Biochemist: The target is dTTP/UTP pyrophosphatase from Chloroflexota.

Target sequence: MLPDGLILASASPRRQQLFSLLGVPFSSLRADVEENRGHGEKPEEMVCRLSRTKAEALAEDYSERLIVAADTIVVLDGQVLGKPADADEATAMLRRLRGREHLVLSGLTALGLSTGQQATELAQTTVWMRPYSDEEISCYVASADPLDKAGAYAIQHQEFNPVACIQGCYASVMGLPLCHLARALSRLGLTLPVDVPRVCQGFTGHRCFIAKGILRATI

Starting minibinder: DDDDDDDDEDKEEIKELMYLVFLSRVKGEEPDEKVVDRLEEYYDYEKLDKFNASLQYYIRLNGIDDLSGAREKFERFLEELDRKYNFF

Co-folded model of the target and the binder:
Amino acid sequence: MLPDGLILASASPRRQQLFSLLGVPFSSLRADVEENRGHGEKPEEMVCRLSRTKAEALAEDYSERLIVAADTIVVLDGQVLGKPADADEATAMLRRLRGREHLVLSGLTALGLSTGQQATELAQTTVWMRPYSDEEISCYVASADPLDKAGAYAIQHQEFNPVACIQGCYASVMGLPLCHLARALSRLGLTLPVDVPRVCQGFTGHRCFIAKGILRATI
Amino acid sequence: DDDDDDDDEDKEEIKELMYLVFLSRVKGEEPDEKVVDRLEEYYDYEKLDKFNASLQYYIRLNGIDDLSGAREKFERFLEELDRKYNFF
Repeated sequence: MLPDGLILASASPRRQQLFSLLGVPFSSLRADVEENRGHGEKPEEMVCRLSRTKAEALAEDYSERLIVAADTIVVLDGQVLGKPADADEATAMLRRLRGREHLVLSGLTALGLSTGQQATELAQTTVWMRPYSDEEISCYVASADPLDKAGAYAIQHQEFNPVACIQGCYASVMGLPLCHLARALSRLGLTLPVDVPRVCQGFTGHRCFIAKGILRATI
Repeated sequence: DDDDDDDDEDKEEIKELMYLVFLSRVKGEEPDEKVVDRLEEYYDYEKLDKFNASLQYYIRLNGIDDLSGAREKFERFLEELDRKYNFF
């Protein structure tokens, strides 16, 4: 384990909350990068590149630290849905997502500049949305909760509760796939002091059928 | 060939194991770990995850909150699962 604790390259409260489950000391630092999709770039490639770019943005200033970065995107019919610009766009996004499936992709990177080691992981989750009403959308958008979220929703929003089910990683939809992170850190020689599937399922309340496959590297 | 009879017996066991998972989900309980372990001998993690997601979706959309008609509701779910994803 690196001696000064880890850096989480994110200002996201949800990523900080999830990262804290891992039982290791860490600092959180914002890493802003240009988030434009590259010409001909697939969404999977984009999200992994952005996770690497975020970690690299802090690398010179924190070369003796292990840096963890993540990026999460919502993809509907091949189109990346970013953060809505305003309430009208949030409403439009929620209507497009309503009652059907979409993809959530999270890329994450662990980078140790002084050790010269790097690992990048991709988590892919299929999300099915409830057939929520226009009234439910209106109430949710009025809360302003969707304005800082890709695809205009949060899976953990209790009152709106927009997600009917997922196939994949719940924590990835929240923004930080903990089993993929554990696998990435293991590649860099770091063993976490917790049972990651247990702490993750305890926090999310969601039974996970893929955690063992991820940690055993069979998926 | 010589695997056909075993394949049919496996499908029936899988369906019964899935039924036990269905009952647990309707009751708001965790499935018995032995049931999950046995399903893992038949299906890879991605296929089990798809089963679980499909089951959760079915229960939620149909408002299934008690065990009334549980077997009939489950058999209808299996028909939909197989038709949509060719599970069996």

Structural biologist: All structures and binding effects here are computational predictions, not experimental measurements.

Biochemist: In the binder's third helix, Y45 contacts target K212, G213 and R216, D49 meets target Q167, G168 and I210, and L61 rests on target P131. Binder loop residue E30 grazes target R207. How does E30Q/Y45W/D49L/L61N change affinity?

Structural biologist: It is predicted to lower it sharply, so the starting sequence remains the working design. No reliable pose emerges. Losing the hydrogen bonds from Y45 to target R216 and from D49 to the target's G168 backbone may contribute.

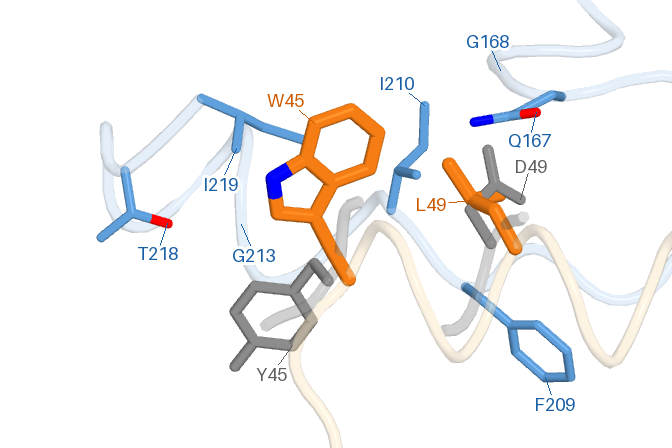
Y45W and D49L near target Q167, I210 and G213, with old side chains gray, new ones orange and target residues blue. These views use one predicted model apiece and draw its polar contacts as dashes; the text counts only contacts that most of the models share.

Biochemist: Binder K50 lies against target Q167, and L61 against target P131. Is K50R/L61M harmful or helpful to the complex?

Structural biologist: Helpful, by prediction, and both mutations enter the working design. R50 keeps the same partner, while M61 reaches target R130 as well as P131. Flexible methionine may fit that loop better, though neither mutation is tested alone.

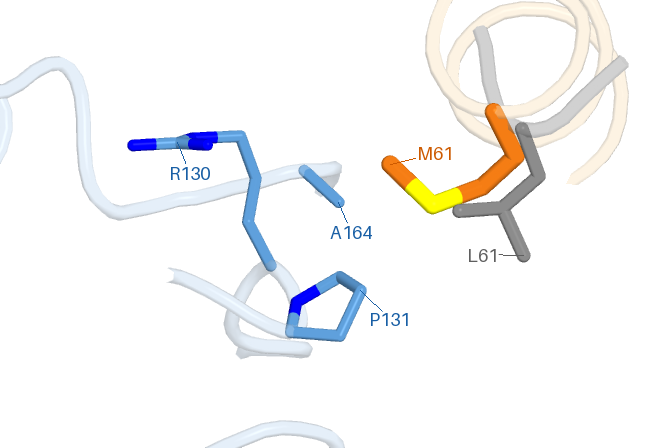
L61M beside target R130, P131 and A164.

Biochemist: R25, in the binder's first helix, brushes target R207 and F209. True or false: R25Y strengthens binding.

Structural biologist: True, predicted binding improves, and Y25 is kept. It only skims target F209. Binder P31 gains a backbone hydrogen bond to target R207, while binder L48 loses contact with F209. Removing a positive charge near R207 plausibly relieves repulsion.

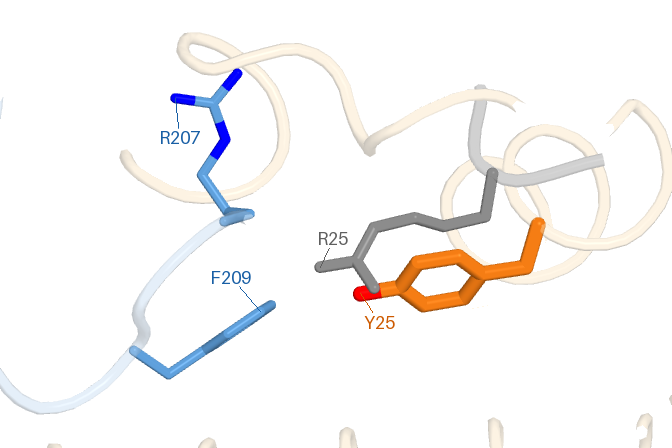
R25Y beside target R207 and F209.

Biochemist: Besides that bond, binder P31 leans on target R207. Binder Q56 grazes target C165, while D6 and K34 have no lasting partners. Can I order D6F/P31L/K34E/Q56M without worrying about losing binding?

Structural biologist: Yes, binding is expected to improve, and all four carry forward. M56 settles onto target A164 and C165, L31 makes only glancing contacts, and F6 and E34 stay unengaged. Binder S24 now hydrogen-bonds to target R207, and binder V21 meets target F209. Methionine probably suits that small, nonpolar patch, but its contribution isn't isolated.

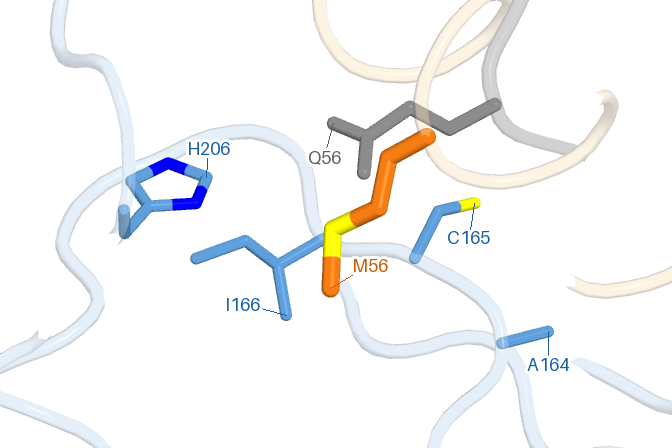
Q56M near target A164, C165, I166 and H206.

Biochemist: Binder N52 touches target F209 and hydrogen-bonds to the R207 backbone. Binder R60 sits against target R130, despite their like charges, and hydrogen-bonds to target N161 and the V163 backbone. Tell me if N52F/R60Y compromises binding.

Structural biologist: Yes, modelled binding is badly compromised. The pose shifts, with F52 on target F209 and Y60 on target R130 and A164. Aromatic packing apparently cannot replace the lost hydrogen bonds.

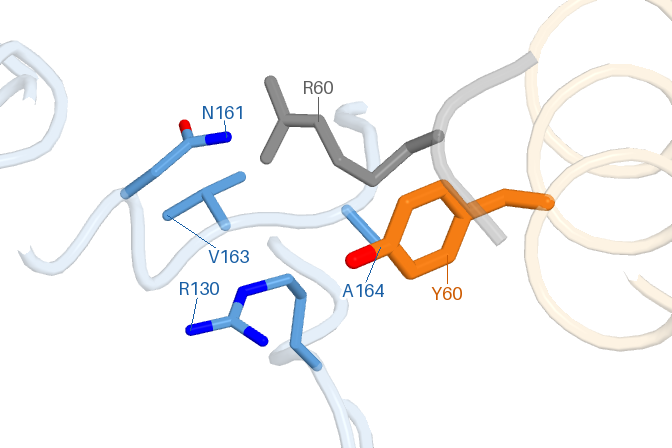
R60Y among target R130, N161, V163 and A164.

Biochemist: Binder Y45 lies across target K212, G213 and I219 and hydrogen-bonds to R216, while binder R60 has the partners just described. How does Y45D/R60G change affinity?

Structural biologist: It lowers predicted affinity. D45 hydrogen-bonds to the target's G213 backbone, and G60 holds nothing. Both shorter residues give up packing, a likely cost, and glycine may also loosen the helix.

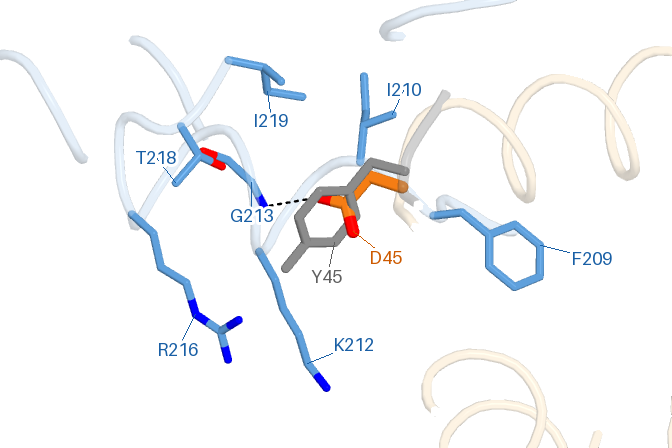
Y45D near target K212, G213, R216 and I219.

Biochemist: D37, in the binder's second helix, forms a salt bridge with target K212. Is D37E harmful or helpful?

Structural biologist: Neither; it is predicted to be roughly neutral, and D37 stays. E37 makes the same bridge, so the flexible lysine presumably accommodates either length of acid.

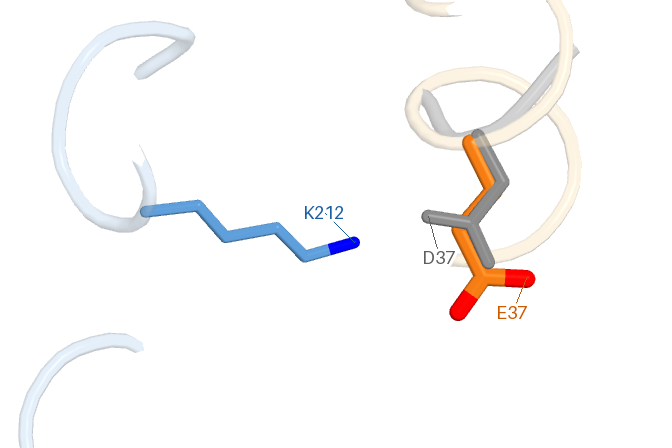
D37E beside target K212.

Biochemist: Binder D49 touches target Q167 and I210 and hydrogen-bonds to the G168 backbone, while binder N52 engages target R207 and F209. True or false: D49E/N52H strengthens binding.

Structural biologist: False; computed binding gets weaker. Both replacements retain those contacts, and H52 adds packing against target H206 and R207. Binder Y45 loses its bond to target R216, but the local contacts don't explain the decline.

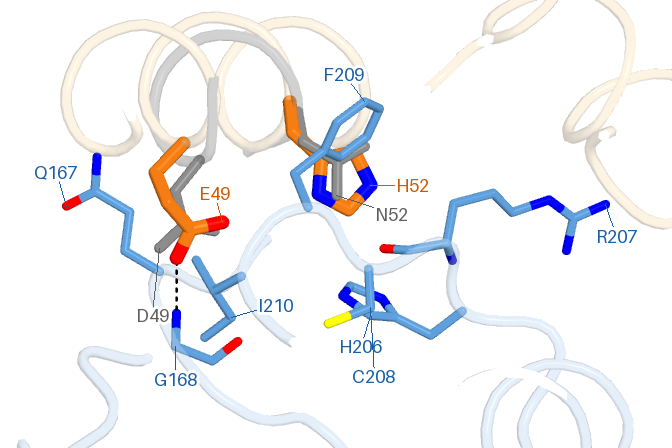
N52H and D49E near target Q167, G168, H206, R207 and F209.

Biochemist: Given binder N52's hydrogen bond to the target's R207 backbone, can I order N52D without losing binding?

Structural biologist: Yes, predicted binding holds steady, though the working design keeps N52. D52 loses that bond but still touches target F209. The bond may be dispensable, or offset by nearby adjustments such as binder L31 settling against R207.

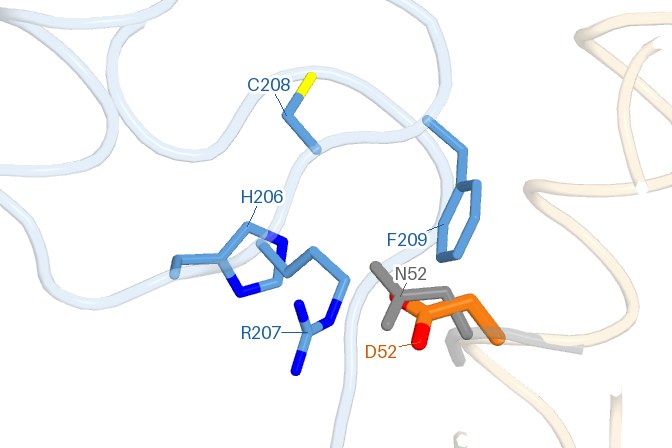
N52D beside target H206, R207, C208 and F209.

Biochemist: Binder D37 pairs with target K212, and binder D49 bonds to the target's G168 backbone. Tell me if D37P/D49P compromises binding.

Structural biologist: Yes, severely, in the prediction. Both interactions vanish, although P49 still touches target Q167 and I210. Proline lacks both the carboxylate and a backbone amide hydrogen, so it may disturb these two helices as well.

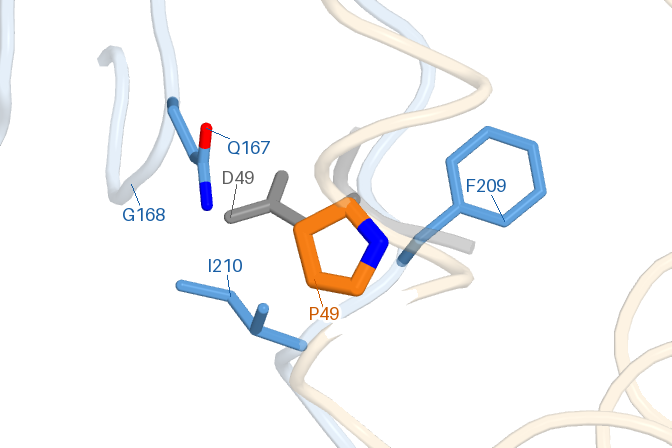
D49P near target Q167, G168, F209 and I210.

Biochemist: Binder S24 hydrogen-bonds to target R207 through backbone and side chain, and binder R50 just reaches target Q167. How does S24Q/R50F change affinity?

Structural biologist: Predicted affinity is about unchanged, and neither is adopted. Q24 disengages, F50 rests on target Q167, and binder E33 gains a salt bridge to target R207. That arginine seems able to trade partners.

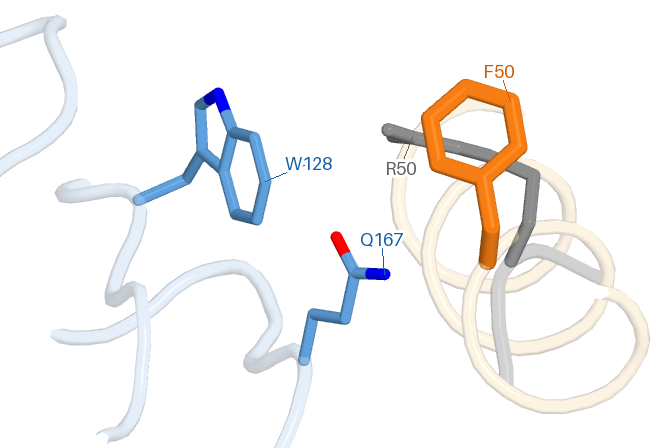
R50F beside target W128 and Q167.

Biochemist: Binder V36 and L48 press against target F209, A53 against target C165, and M61 against target R130, P131 and A164. Is V36S/L48D/A53L/M61L harmful or helpful?

Structural biologist: Very harmful, by prediction, leaving no trustworthy pose. Serine and aspartate would be poor neighbours for the target's F209 ring, and leucine may crowd position 53, but these effects can't be separated.

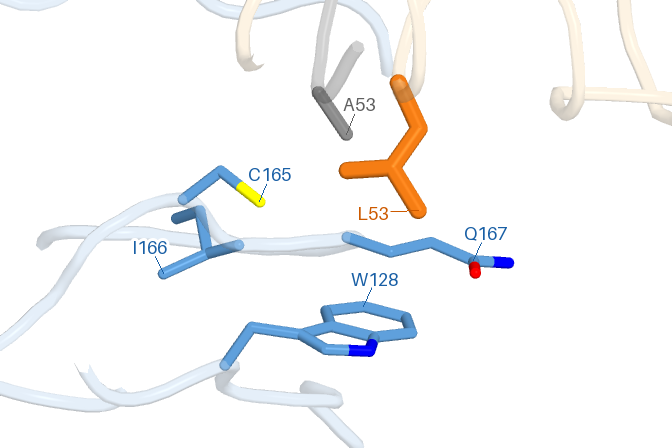
A53L near target W128, C165, I166 and Q167.

Biochemist: Binder E33 has no stable partner, while Y45, L48 and A53 touch target K212, F209 and C165, respectively. True or false: E33K/Y45K/L48I/A53K strengthens binding.

Structural biologist: False; predicted binding gets much weaker, and the binder's placement becomes uncertain. The added lysines may be repelled by a target surface already bearing R207, K212 and R216.

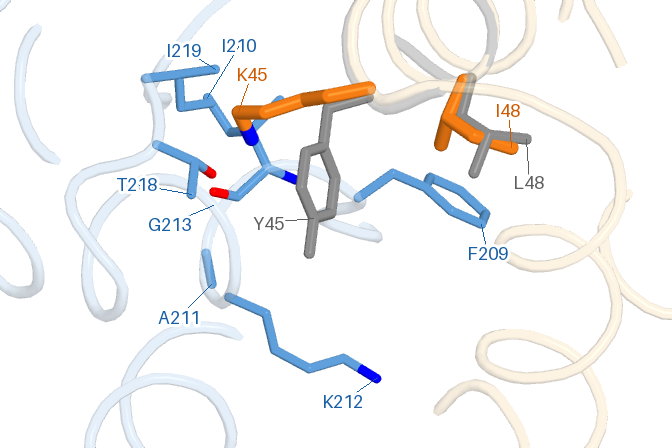
Y45K and L48I, laid onto the working design's pose, near target F209, K212, G213 and I219.

Biochemist: Binder V36 meets target F209, D37 pairs with target K212, Y45 bonds to target R216, and R60 to target N161 and V163. Can I order V36Y/D37W/Y45Q/R60M without losing binding?

Structural biologist: No, binding is expected to drop steeply. Without a dependable pose, I can only infer that bulky rings crowd the second helix while useful polar interactions disappear.

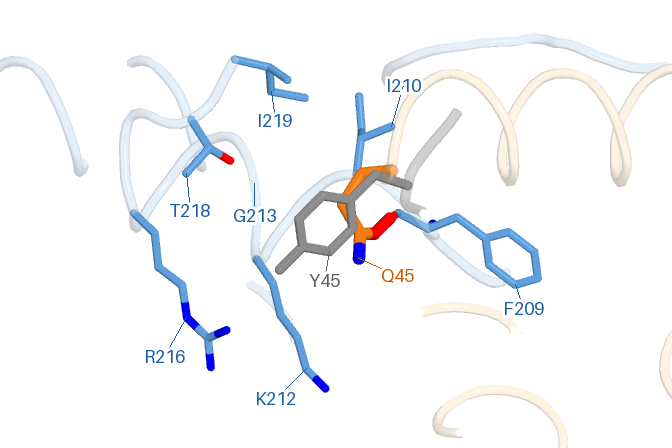
Y45Q near target K212, G213, R216 and I219.

Biochemist: Binder L31 skims target R207 and F209, and R50 skims target Q167. Binder M56 covers target A164 and C165, with M61 beside target R130 and P131. Tell me if L31F/R50K/M56Y/M61Q compromises binding.

Structural biologist: No, modelled binding is about the same, and the working design stands. F31 and K50 engage their neighbours more fully, Y56 retains target C165, and Q61 lets go. Gains and losses may cancel.

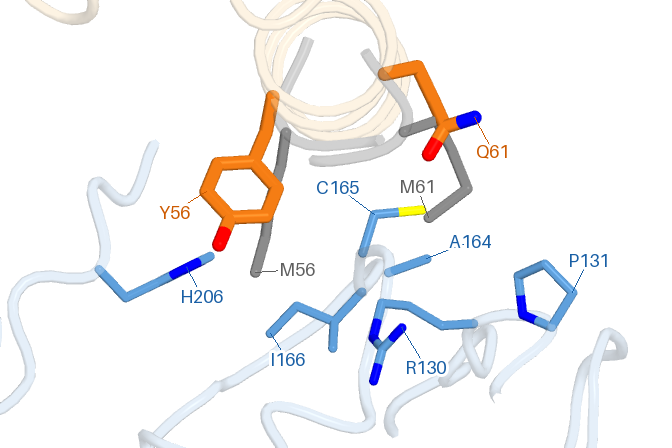
M56Y and M61Q near target R130, P131, A164 and C165.

Biochemist: Binder A53 and Y57 both touch target C165, while N52 bonds to target R207, and R60 to target N161 and V163. How does N52D/A53Q/Y57F/R60K change affinity?

Structural biologist: It greatly lowers computed affinity. Q53 bonds to the target's I166 backbone, F57 packs as tyrosine does, and K60 keeps target V163 but loses N161. Since N52D alone is neutral, I suspect the larger residue at 53 or the loss of arginine's branched hydrogen-bonding group.

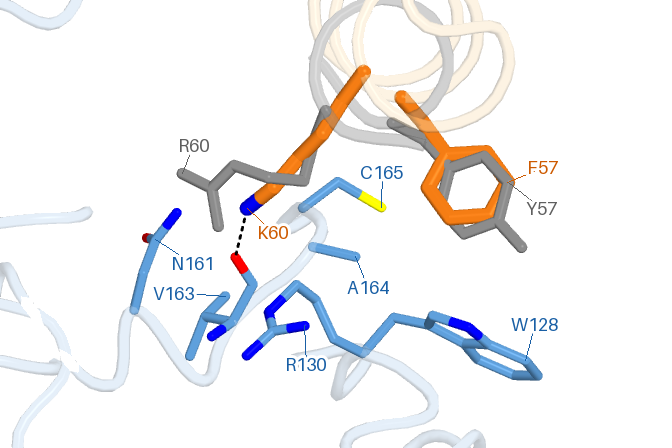
R60K and Y57F near target R130, N161, V163, A164 and C165.

Biochemist: Binder A53 puts its methyl group against target C165. Is A53E harmful or helpful?

Structural biologist: Harmful, according to the prediction, even though E53 touches target W128, C165, I166 and Q167. Partly burying a larger, charged side chain without a countercharge probably costs more than those contacts return.

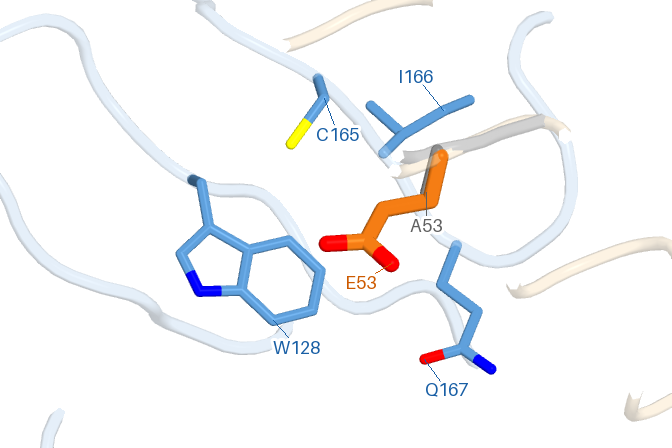
A53E among target W128, C165, I166 and Q167.

Biochemist: Which design comes out best overall?

Structural biologist: The working design from round four, carrying D6F/R25Y/P31L/K34E/K50R/Q56M/L61M. Its predicted binding is far better than the starting design's, with a confidently modelled interface.

Its sequence is: DDDDDFDDEDKEEIKELMYLVFLSYVKGEELDEEVVDRLEEYYDYEKLDRFNASLMYYIRMNGIDDLSGAREKFERFLEELDRKYNFF

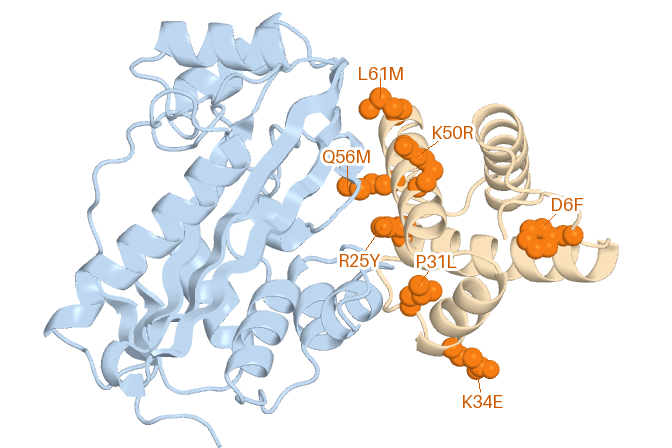
The final complex, with the target pale blue, the binder pale orange and side chains that differ from the start as orange spheres.

Biochemist: What does this target want from a binder?

Structural biologist: The predictions favor nonpolar side chains around target F209, supplied by binder V21, V36, L39, L48 and F51. Along the target's A164 and C165 strand, they favor a small residue at binder position 53, flanked by M56 and Y57, with M61 extending to target P131.

Polar contacts complete the interface: acids at binder 37 and 40 for target K212, Y45 for target R216, D49 for the target's G168 backbone, and R60 for target N161 and V163. Near target R207, tyrosine beats arginine at binder 25. Position 37 accepts either acid, 52 accepts asparagine or aspartate, and 24, 31 and 50 appear tolerant.

The predictions argue against helical prolines, added lysines facing this basic surface, polar replacements at binder 36 and 48, larger residues at 53, and giving up Y45 or R60. Most of those warnings come from combined mutations, so blame for any single position remains an inference.